The chemical problem at this site is mixed: its strands offer leucines and aromatic rings, while the neighboring loops carry serines, threonines and charged groups. A binder has to cover the greasy surface without stranding polar atoms away from water. The target is an MBL fold metallo-hydrolase from Eubacteriales, possibly just one domain of it, and the binder is a helical miniprotein of 86 residues.

Target sequence: MKFTVLGSGSAGNCYLLQNRDETLILECGLPYKTIIKGLNFNLIDVAGCLVTHEHKDHSKAIKELISNGIDVYSSSGTLRQ

Starting binder: NMLERAKNMVREARTYAFSKLVKVLRAHPGEGYRRLVKDAKETSEELLRQVDEAKSEKEVDVVFKTMIQNLIRIMKAFAAEWERNQ

Here is the predicted structure of the unmutated complex.
């Protein structure tokens, strides 16, 4: 089990909660390519992404995550393709 | 050891994720959001008890999966409450 900080603060927030079977992305305020690089390009076991703020330093990659089949759970609802 | 490392990872993730969630919920006025704050805090404390009581890495893994399920559940309830108040 692993907790990874990909970014924090005004530069962009993004965190990974990982076990053997699944990954949950917390905030997606980094470029999509940066997030995917942090996942070592493994999208199969991503359970979803939680976004707690609509500001772009938490939400930058929403469109790309959704387009790639990753559900986003936010204050304005569940976003999926 | 591996068990304590697994427990500490879940404790840190619990503290971070539920702290952020409670902070966001508290920013909104109303009884619905206050109930969600209470739900989030009680859920977080129950997860801590489950981590403390876990006797194997497999049991810690179950607590981790339960934590993810509860974070998703509360975020869905947050979205429903936000929509109700628009």
């Amino acid at each position: 089990m692993k907790f990874t900080v990909l970014g924090s603060g005004s530069a962009g927030n993004c965190y990974l909660l990982q076990n053997r079977d699944e990954t949950l992305i917390l905030e997606c305020g980094l470029p999509y390519k940066t997030i995917i690089k942090g996942l070592n390009f493994n999208l199969i076991d991503v359970a979803g992404c939680l976004v707690t703020h609509e500001h772009k330093d938490h939400s930058k990659a929403i469109k790309e995550l959704i387009s790639n089949g990753i559900d986003v759970y936010s204050s304005s609802g569940t976003l999926r393709q | 050891n591996m068990l304590e490392r697994a427990k500490n990872m879940v404790r840190e993730a619990r503290t971070y994720a539920f702290s952020k969630l409670v902070k966001v919920l508290r920013a909104h006025p109303g009884e619905g959001y206050r109930r969600l704050v209470k739900d989030a805090k009680e859920t977080s404390e129950e997860l801590l008890r489950q981590v403390d009581e876990a006797k194997s890495e497999k049991e810690v893994d179950v607590v981790f999966k339960t934590m993810i399920q509860n974070l998703i559940r509360i975020m869905k309830a947050f979205a429903a409450e936000w929509e109700r108040n628009q």

All structures and outcomes here are computed predictions, with no affinity measurements behind them. Each mutant is compared with the baseline, meaning the best design so far. The first baseline is the starting binder, which has no reliable placement on the target.

## Mutant 1: position 71

Changing leucine 71 to arginine gives a mutant that ranks worse than the starting binder. This position is in the binder's third helix. Neither version docks convincingly, so there are no contacts to explain the result. A long, charged side chain may simply be a poor substitute for a compact hydrophobic one here.

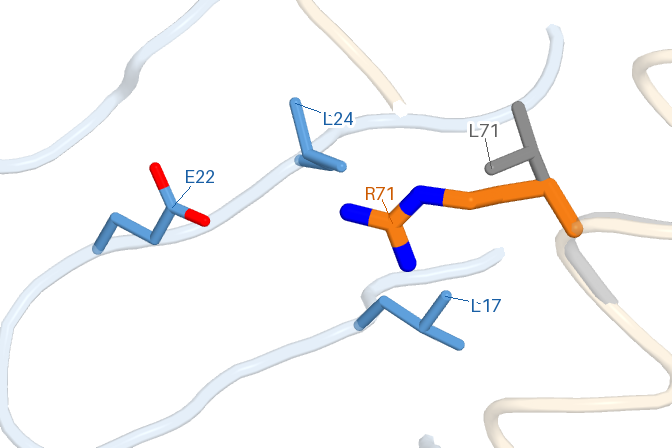
Leucine 71 to arginine near target Leu17, Glu22 and Leu24, with the old binder laid onto the new pose, the old side chain gray, the new one orange and target residues blue. Only one of the repeated predictions is pictured each time, with dashes for its possible hydrogen bonds; the description keeps to bonds found in a majority of the models.

## Mutant 2: position 79

With alanine 79 changed to glycine, the design scores far above the baseline and replaces it. The binder now has a credible pose, in which Gly79, in the third helix, just grazes target Tyr73 and Thr78. Such faint contact is unlikely to be the gain in itself. Glycine usually costs a helix some stability, so my inference is that losing the methyl group lets the helix settle closer to the target.

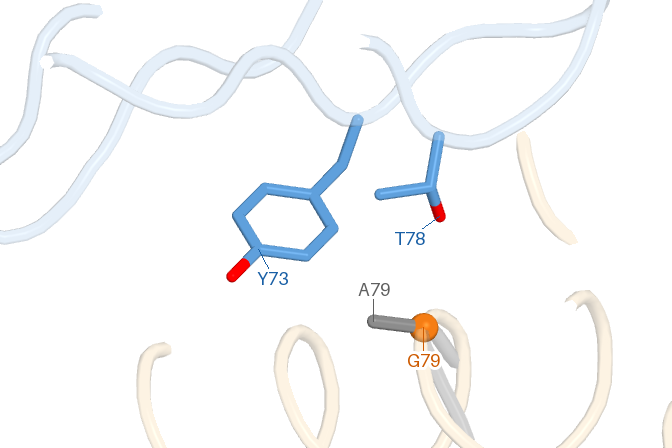
Alanine 79 to glycine beside target Tyr73 and Thr78, with the old binder laid onto the new pose.

## Mutant 3: position 17

Alanine 17 to arginine ranks far worse. In the baseline, this small residue of the first helix lightly touches target Leu17, Leu26 and Leu50. With arginine, the binder no longer has a dependable pose. A bulky cation probably finds neither room nor a charge partner among those leucines.

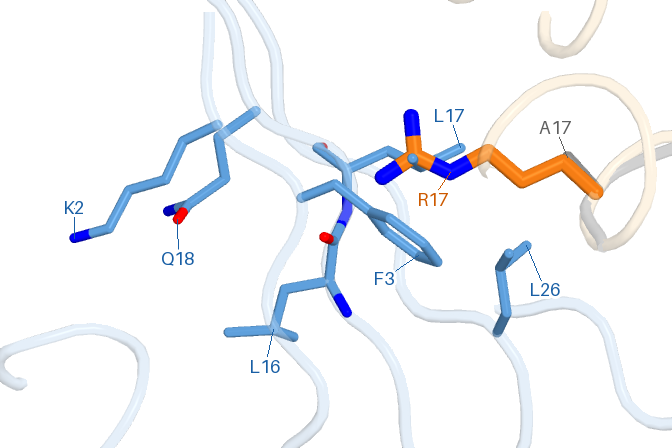
Alanine 17 to arginine, laid onto the earlier design's pose, with target Lys2, Phe3, Leu16, Leu17, Gln18 and Leu26.

## Mutant 4: position 23

The change of lysine 23 to threonine scores below the baseline. Lys23, in the first helix, rests against target Thr52, whereas the shorter threonine makes no consistent contact. The pose also moves. Binder Ala13, Lys20 and Leu21 leave target Phe3, Thr52 and Leu50 respectively, while binder Phe64 picks up target Gln18 and Asn19, and binder Ile72 reaches target Tyr73. Lysine's reach may matter here, and threonine is also a poorer helix former.

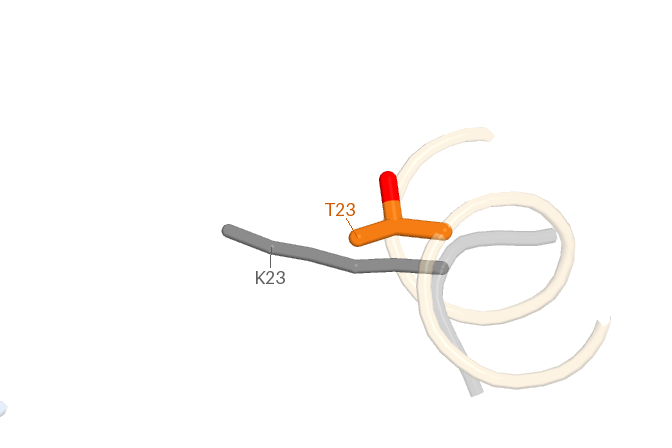
Lysine 23 to threonine, with the old binder laid onto the new pose and no target residue near enough to draw.

## Mutant 5: position 80

Replacing alanine 80 with isoleucine puts the design far below the baseline. Ala80, in the third helix, has no persistent contact with the target, yet the mutant cannot be placed reliably. Interface contacts do not account for this. One possibility is that the branched side chain disturbs the binder's own packing.

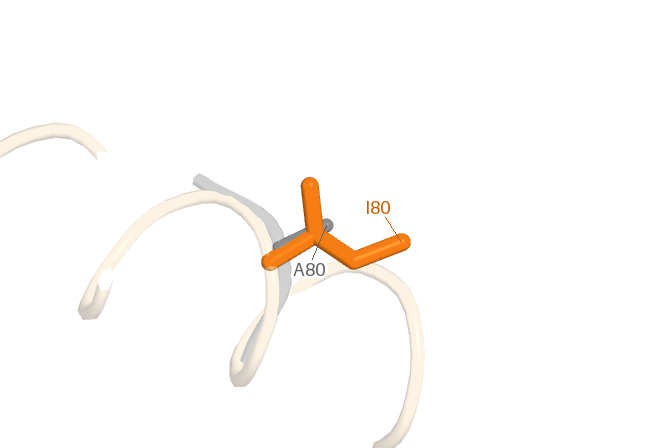
Alanine 80 to isoleucine, laid onto the earlier design's pose, with no target residue close enough to show.

## Mutant 6: position 69

Glutamine 69 to histidine ranks about level with the baseline and is not kept. Gln69, in the third helix, only brushes target Glu22, while histidine donates a hydrogen bond to it. The pose shifts as well: binder Met9 gains target Lys2 and binder Phe64 gains target Gln18 and Asn19, but binder Val10, Lys20 and Leu21 lose target Met1, Thr52 and Leu50. The gains and losses may cancel, and a hydrogen bond that competes with water is often worth little.

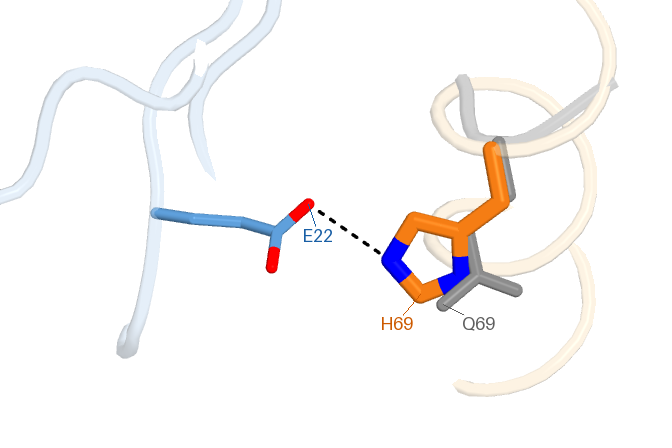
Glutamine 69 to histidine next to target Glu22, with the old binder laid onto the new pose.

## Mutant 7: position 71

The mutant carrying leucine 71 to tryptophan ranks far worse. In the current baseline, Leu71 sits against target Leu24, and with tryptophan the docking becomes uncertain. Hydrophobicity alone is evidently not enough. Arginine and tryptophan differ chemically but are both larger than leucine, which suggests limited space, although arginine was tried on a baseline with no settled pose.

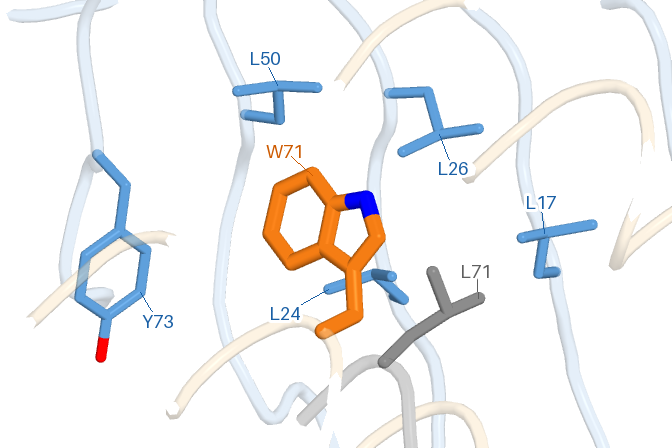
Leucine 71 to tryptophan with target Leu17, Leu24, Leu26, Leu50 and Tyr73.

## Mutant 8: position 28

When histidine 28 changes to leucine, the design scores below the baseline. His28, in the loop after the first helix, hydrogen bonds to the backbone of target Ser74 and Ser75 and leans on Ser76. Leucine keeps only a glancing contact with Ser75. Elsewhere, binder Trp82 trades target Thr78 for Ser76, and binder Asp61 gains target Met1. The likely cost is that a hydrocarbon side chain cannot satisfy those polar backbone groups.

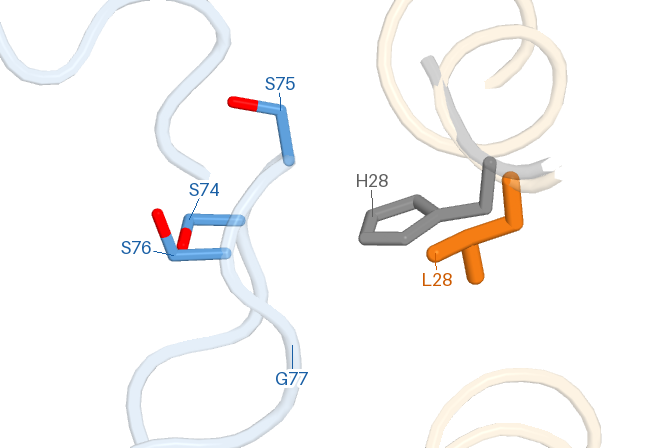
Histidine 28 to leucine alongside target Ser74, Ser75, Ser76 and Gly77.

## Mutant 9: position 64

Phenylalanine 64 to leucine scores far below the baseline. From the third helix, the ring of Phe64 spans target Met1, Lys2 and Leu17, whereas leucine reaches only Met1. Binder Lys20 also stops packing against target Glu27, and binder Asp61 loses a hydrogen bond to the backbone of target Met1. This spot seems to need the breadth of the ring, which a smaller aliphatic group cannot supply.

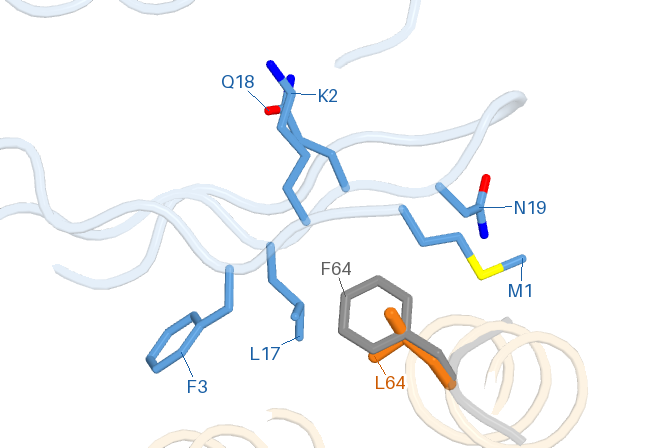
Phenylalanine 64 to leucine with target Met1, Lys2, Phe3, Leu17, Gln18 and Asn19.

## Mutant 10: position 12

Changing glutamate 12 to alanine ranks better, and this mutant becomes the baseline. Glu12, in the first helix, lies against target Phe3, while alanine hardly reaches it. Less contact therefore goes with a better result. Plausibly it helps to remove a carboxylate from beside a nonpolar ring, and alanine's strong preference for helices may contribute.

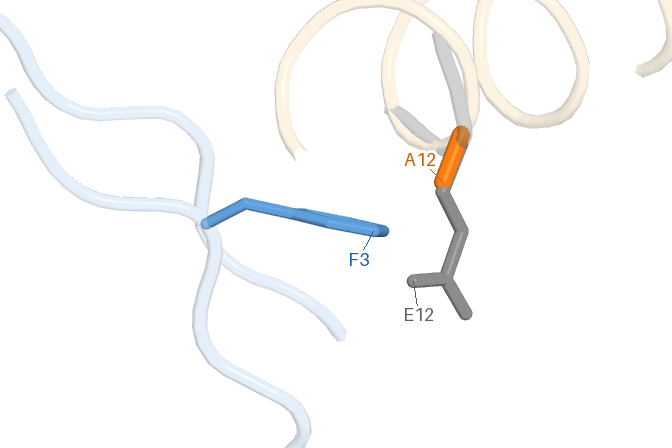
Glutamate 12 to alanine beside target Phe3.

## Mutant 11: position 24

With valine 24 changed to leucine, the design ranks far worse. Val24, in the first helix, nestles against target Leu50, Thr52 and Ser74. Leucine keeps Leu50 and Ser74 but leaves Thr52 and extends to Tyr73 and Ser75. Binder Ala27 loses target Ser75, and binder His28 now packs there while giving up its hydrogen bond to the Ser74 backbone. Binder Trp82 moves from target Thr78 to Ser76. The extra carbon appears to push a close-fitting region out of alignment.

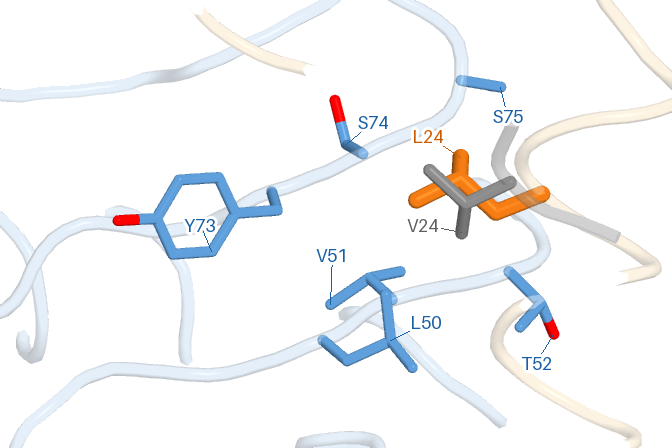
Valine 24 to leucine with target Leu50, Val51, Thr52, Tyr73, Ser74 and Ser75.

## Mutant 12: position 65

Lysine 65 to leucine comes in below the baseline. Lys65, in the third helix, forms a salt bridge with target Asp21. Leucine touches target Asn19 instead, and the hydrogen bond from binder Tyr16 to target Tyr15 disappears. Nonpolar contact with a polar loop is probably a poor exchange for a matched pair of charges.

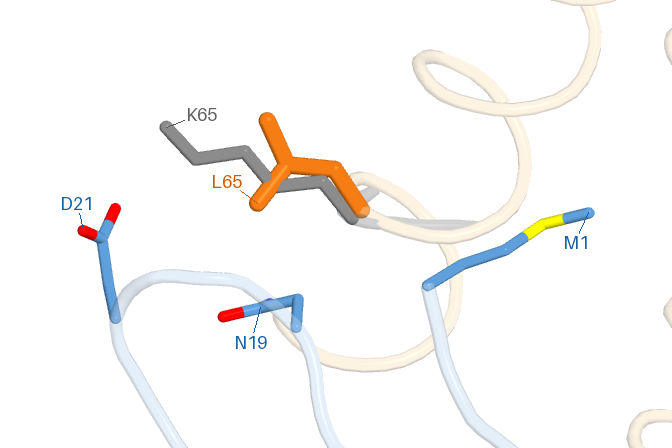
Lysine 65 to leucine near target Met1, Asn19 and Asp21.

## Mutant 13: position 20

Swapping lysine 20 for leucine leaves the ranking essentially unchanged, so the baseline stays. Lys20, in the first helix, packs against target Tyr15, Glu27 and Thr52 and forms a salt bridge with Glu27. Leucine gives up the bridge and Tyr15 but adds target Leu26 and Leu50. The bond between binder Tyr16 and target Tyr15 is lost too. Unlike at position 65, the new leucine finds hydrophobic partners, which may repay the lost charge pair.

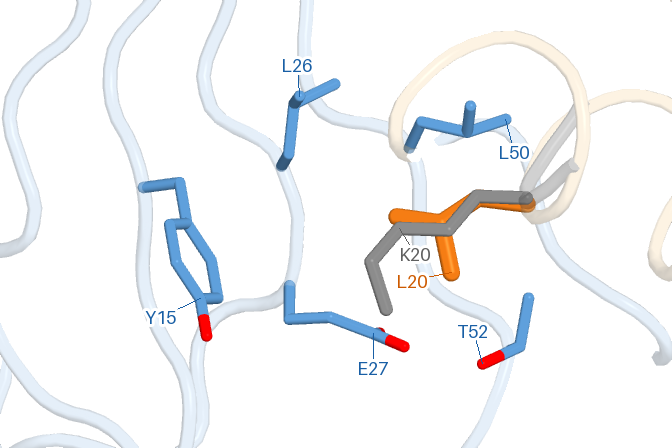
Lysine 20 to leucine among target Tyr15, Leu26, Glu27, Leu50 and Thr52.

## Mutant 14: position 65

The change of lysine 65 to proline ranks far worse than the baseline. The salt bridge to target Asp21 goes, as it does with leucine, but this time no trustworthy pose remains. Proline lacks the backbone NH that a helix needs, so it probably also distorts the third helix.

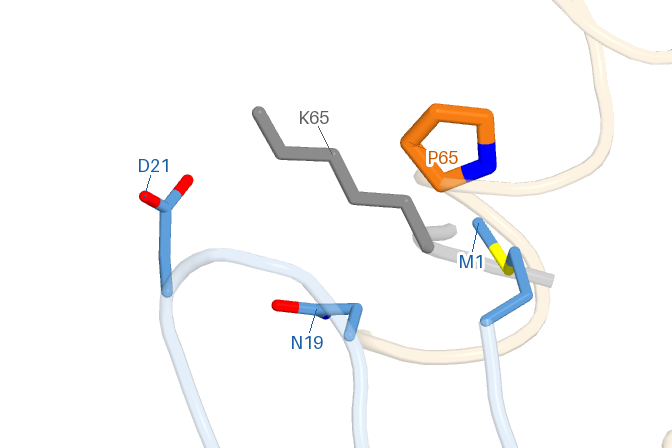
Lysine 65 to proline, laid onto the earlier design's pose, near target Met1, Asn19 and Asp21.

## Mutant 15: position 61

Aspartate 61 to glutamate scores above the baseline and is carried forward. Both residues, in the third helix, pack against target Met1, so the contacts do not explain the gain. Glutamate keeps the charge and suits a helix better, which may be the reason. The hydrogen bond from binder Tyr16 to target Tyr15 is lost here as well, suggesting that it is dispensable.

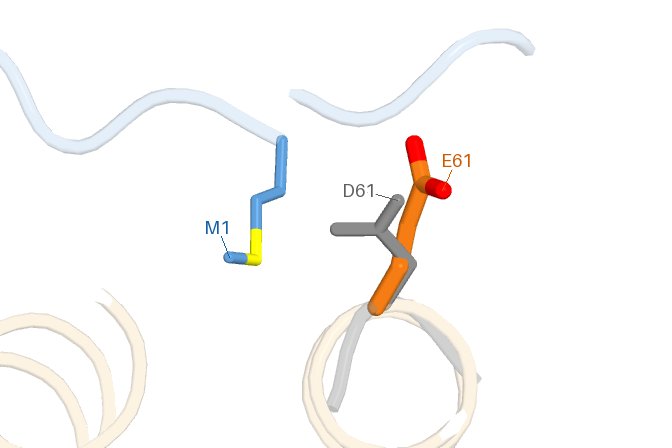
Aspartate 61 to glutamate next to target Met1.

## Mutant 16: position 27

The mutant with alanine 27 changed to asparagine ranks worse. Ala27, at the end of the first helix, rests on target Ser75. Asparagine keeps that contact and adds a hydrogen bond to the Ser75 backbone. However, neighboring binder His28 loses its bond to the target Ser74 backbone and its contact with Ser76. The new bond seems to come at the expense of a better arrangement.

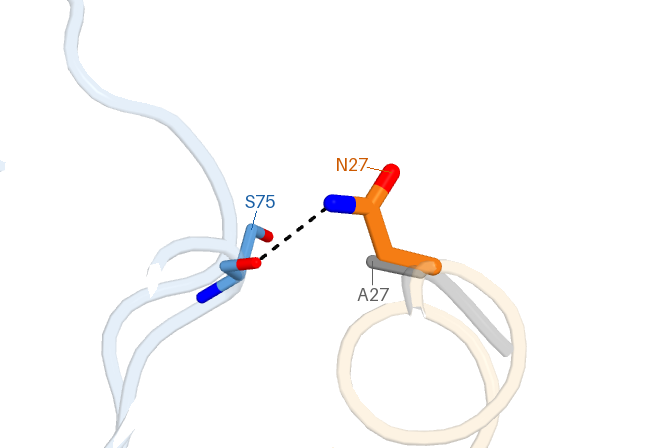
Alanine 27 to asparagine beside target Ser75.

## The resulting design

The best design overall is mutant 15, which combines alanine 79 to glycine, glutamate 12 to alanine and aspartate 61 to glutamate. It ranks far better than the start and has a confidently predicted interface.

Final binder: NMLERAKNMVRAARTYAFSKLVKVLRAHPGEGYRRLVKDAKETSEELLRQVDEAKSEKEVEVVFKTMIQNLIRIMKAFGAEWERNQ

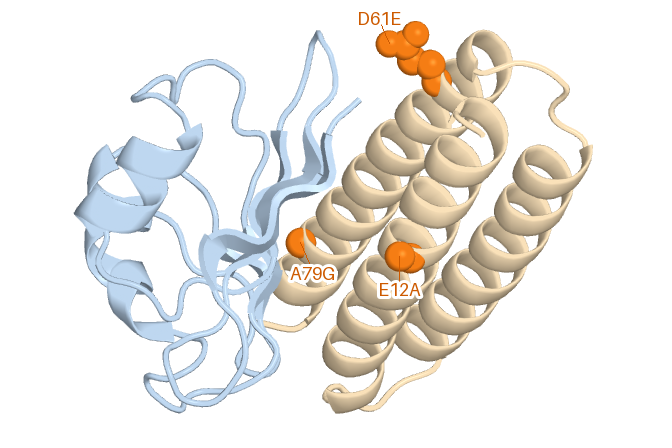
The whole final complex, with the target pale blue, the binder pale orange and the side chains that differ from the start as orange spheres.

## What this target wants

The predictions favor two helices presenting hydrophobic side chains of carefully matched size. On the binder, that means the aromatic Phe64 over target Met1, Lys2 and Leu17, Leu71 against target Leu24, and the compact Val24 against target Leu50, Thr52 and Ser74. Binder Tyr16, Leu21, Ile68, Ile72, Met75, Phe78 and Trp82 extend this surface, though no mutant tests them. Small residues are favored at binder positions 12, 17, 27 and 80, and especially glycine at 79.

Around the edge, the predictions favor binder His28 bonding to the backbone of target Ser74 and Ser75, Lys65 pairing with target Asp21, and the long Lys23 reaching target Thr52. Glutamate is preferred to aspartate at binder position 61. Position 20 accepts lysine or leucine, and position 69 accepts glutamine or histidine.

The changes that the predictions disfavor are added bulk at binder positions 17, 24, 71 and 80, a smaller side chain at 64, proline within the third helix, and anything that dislodges His28. An extra contact or hydrogen bond should be weighed against what it displaces.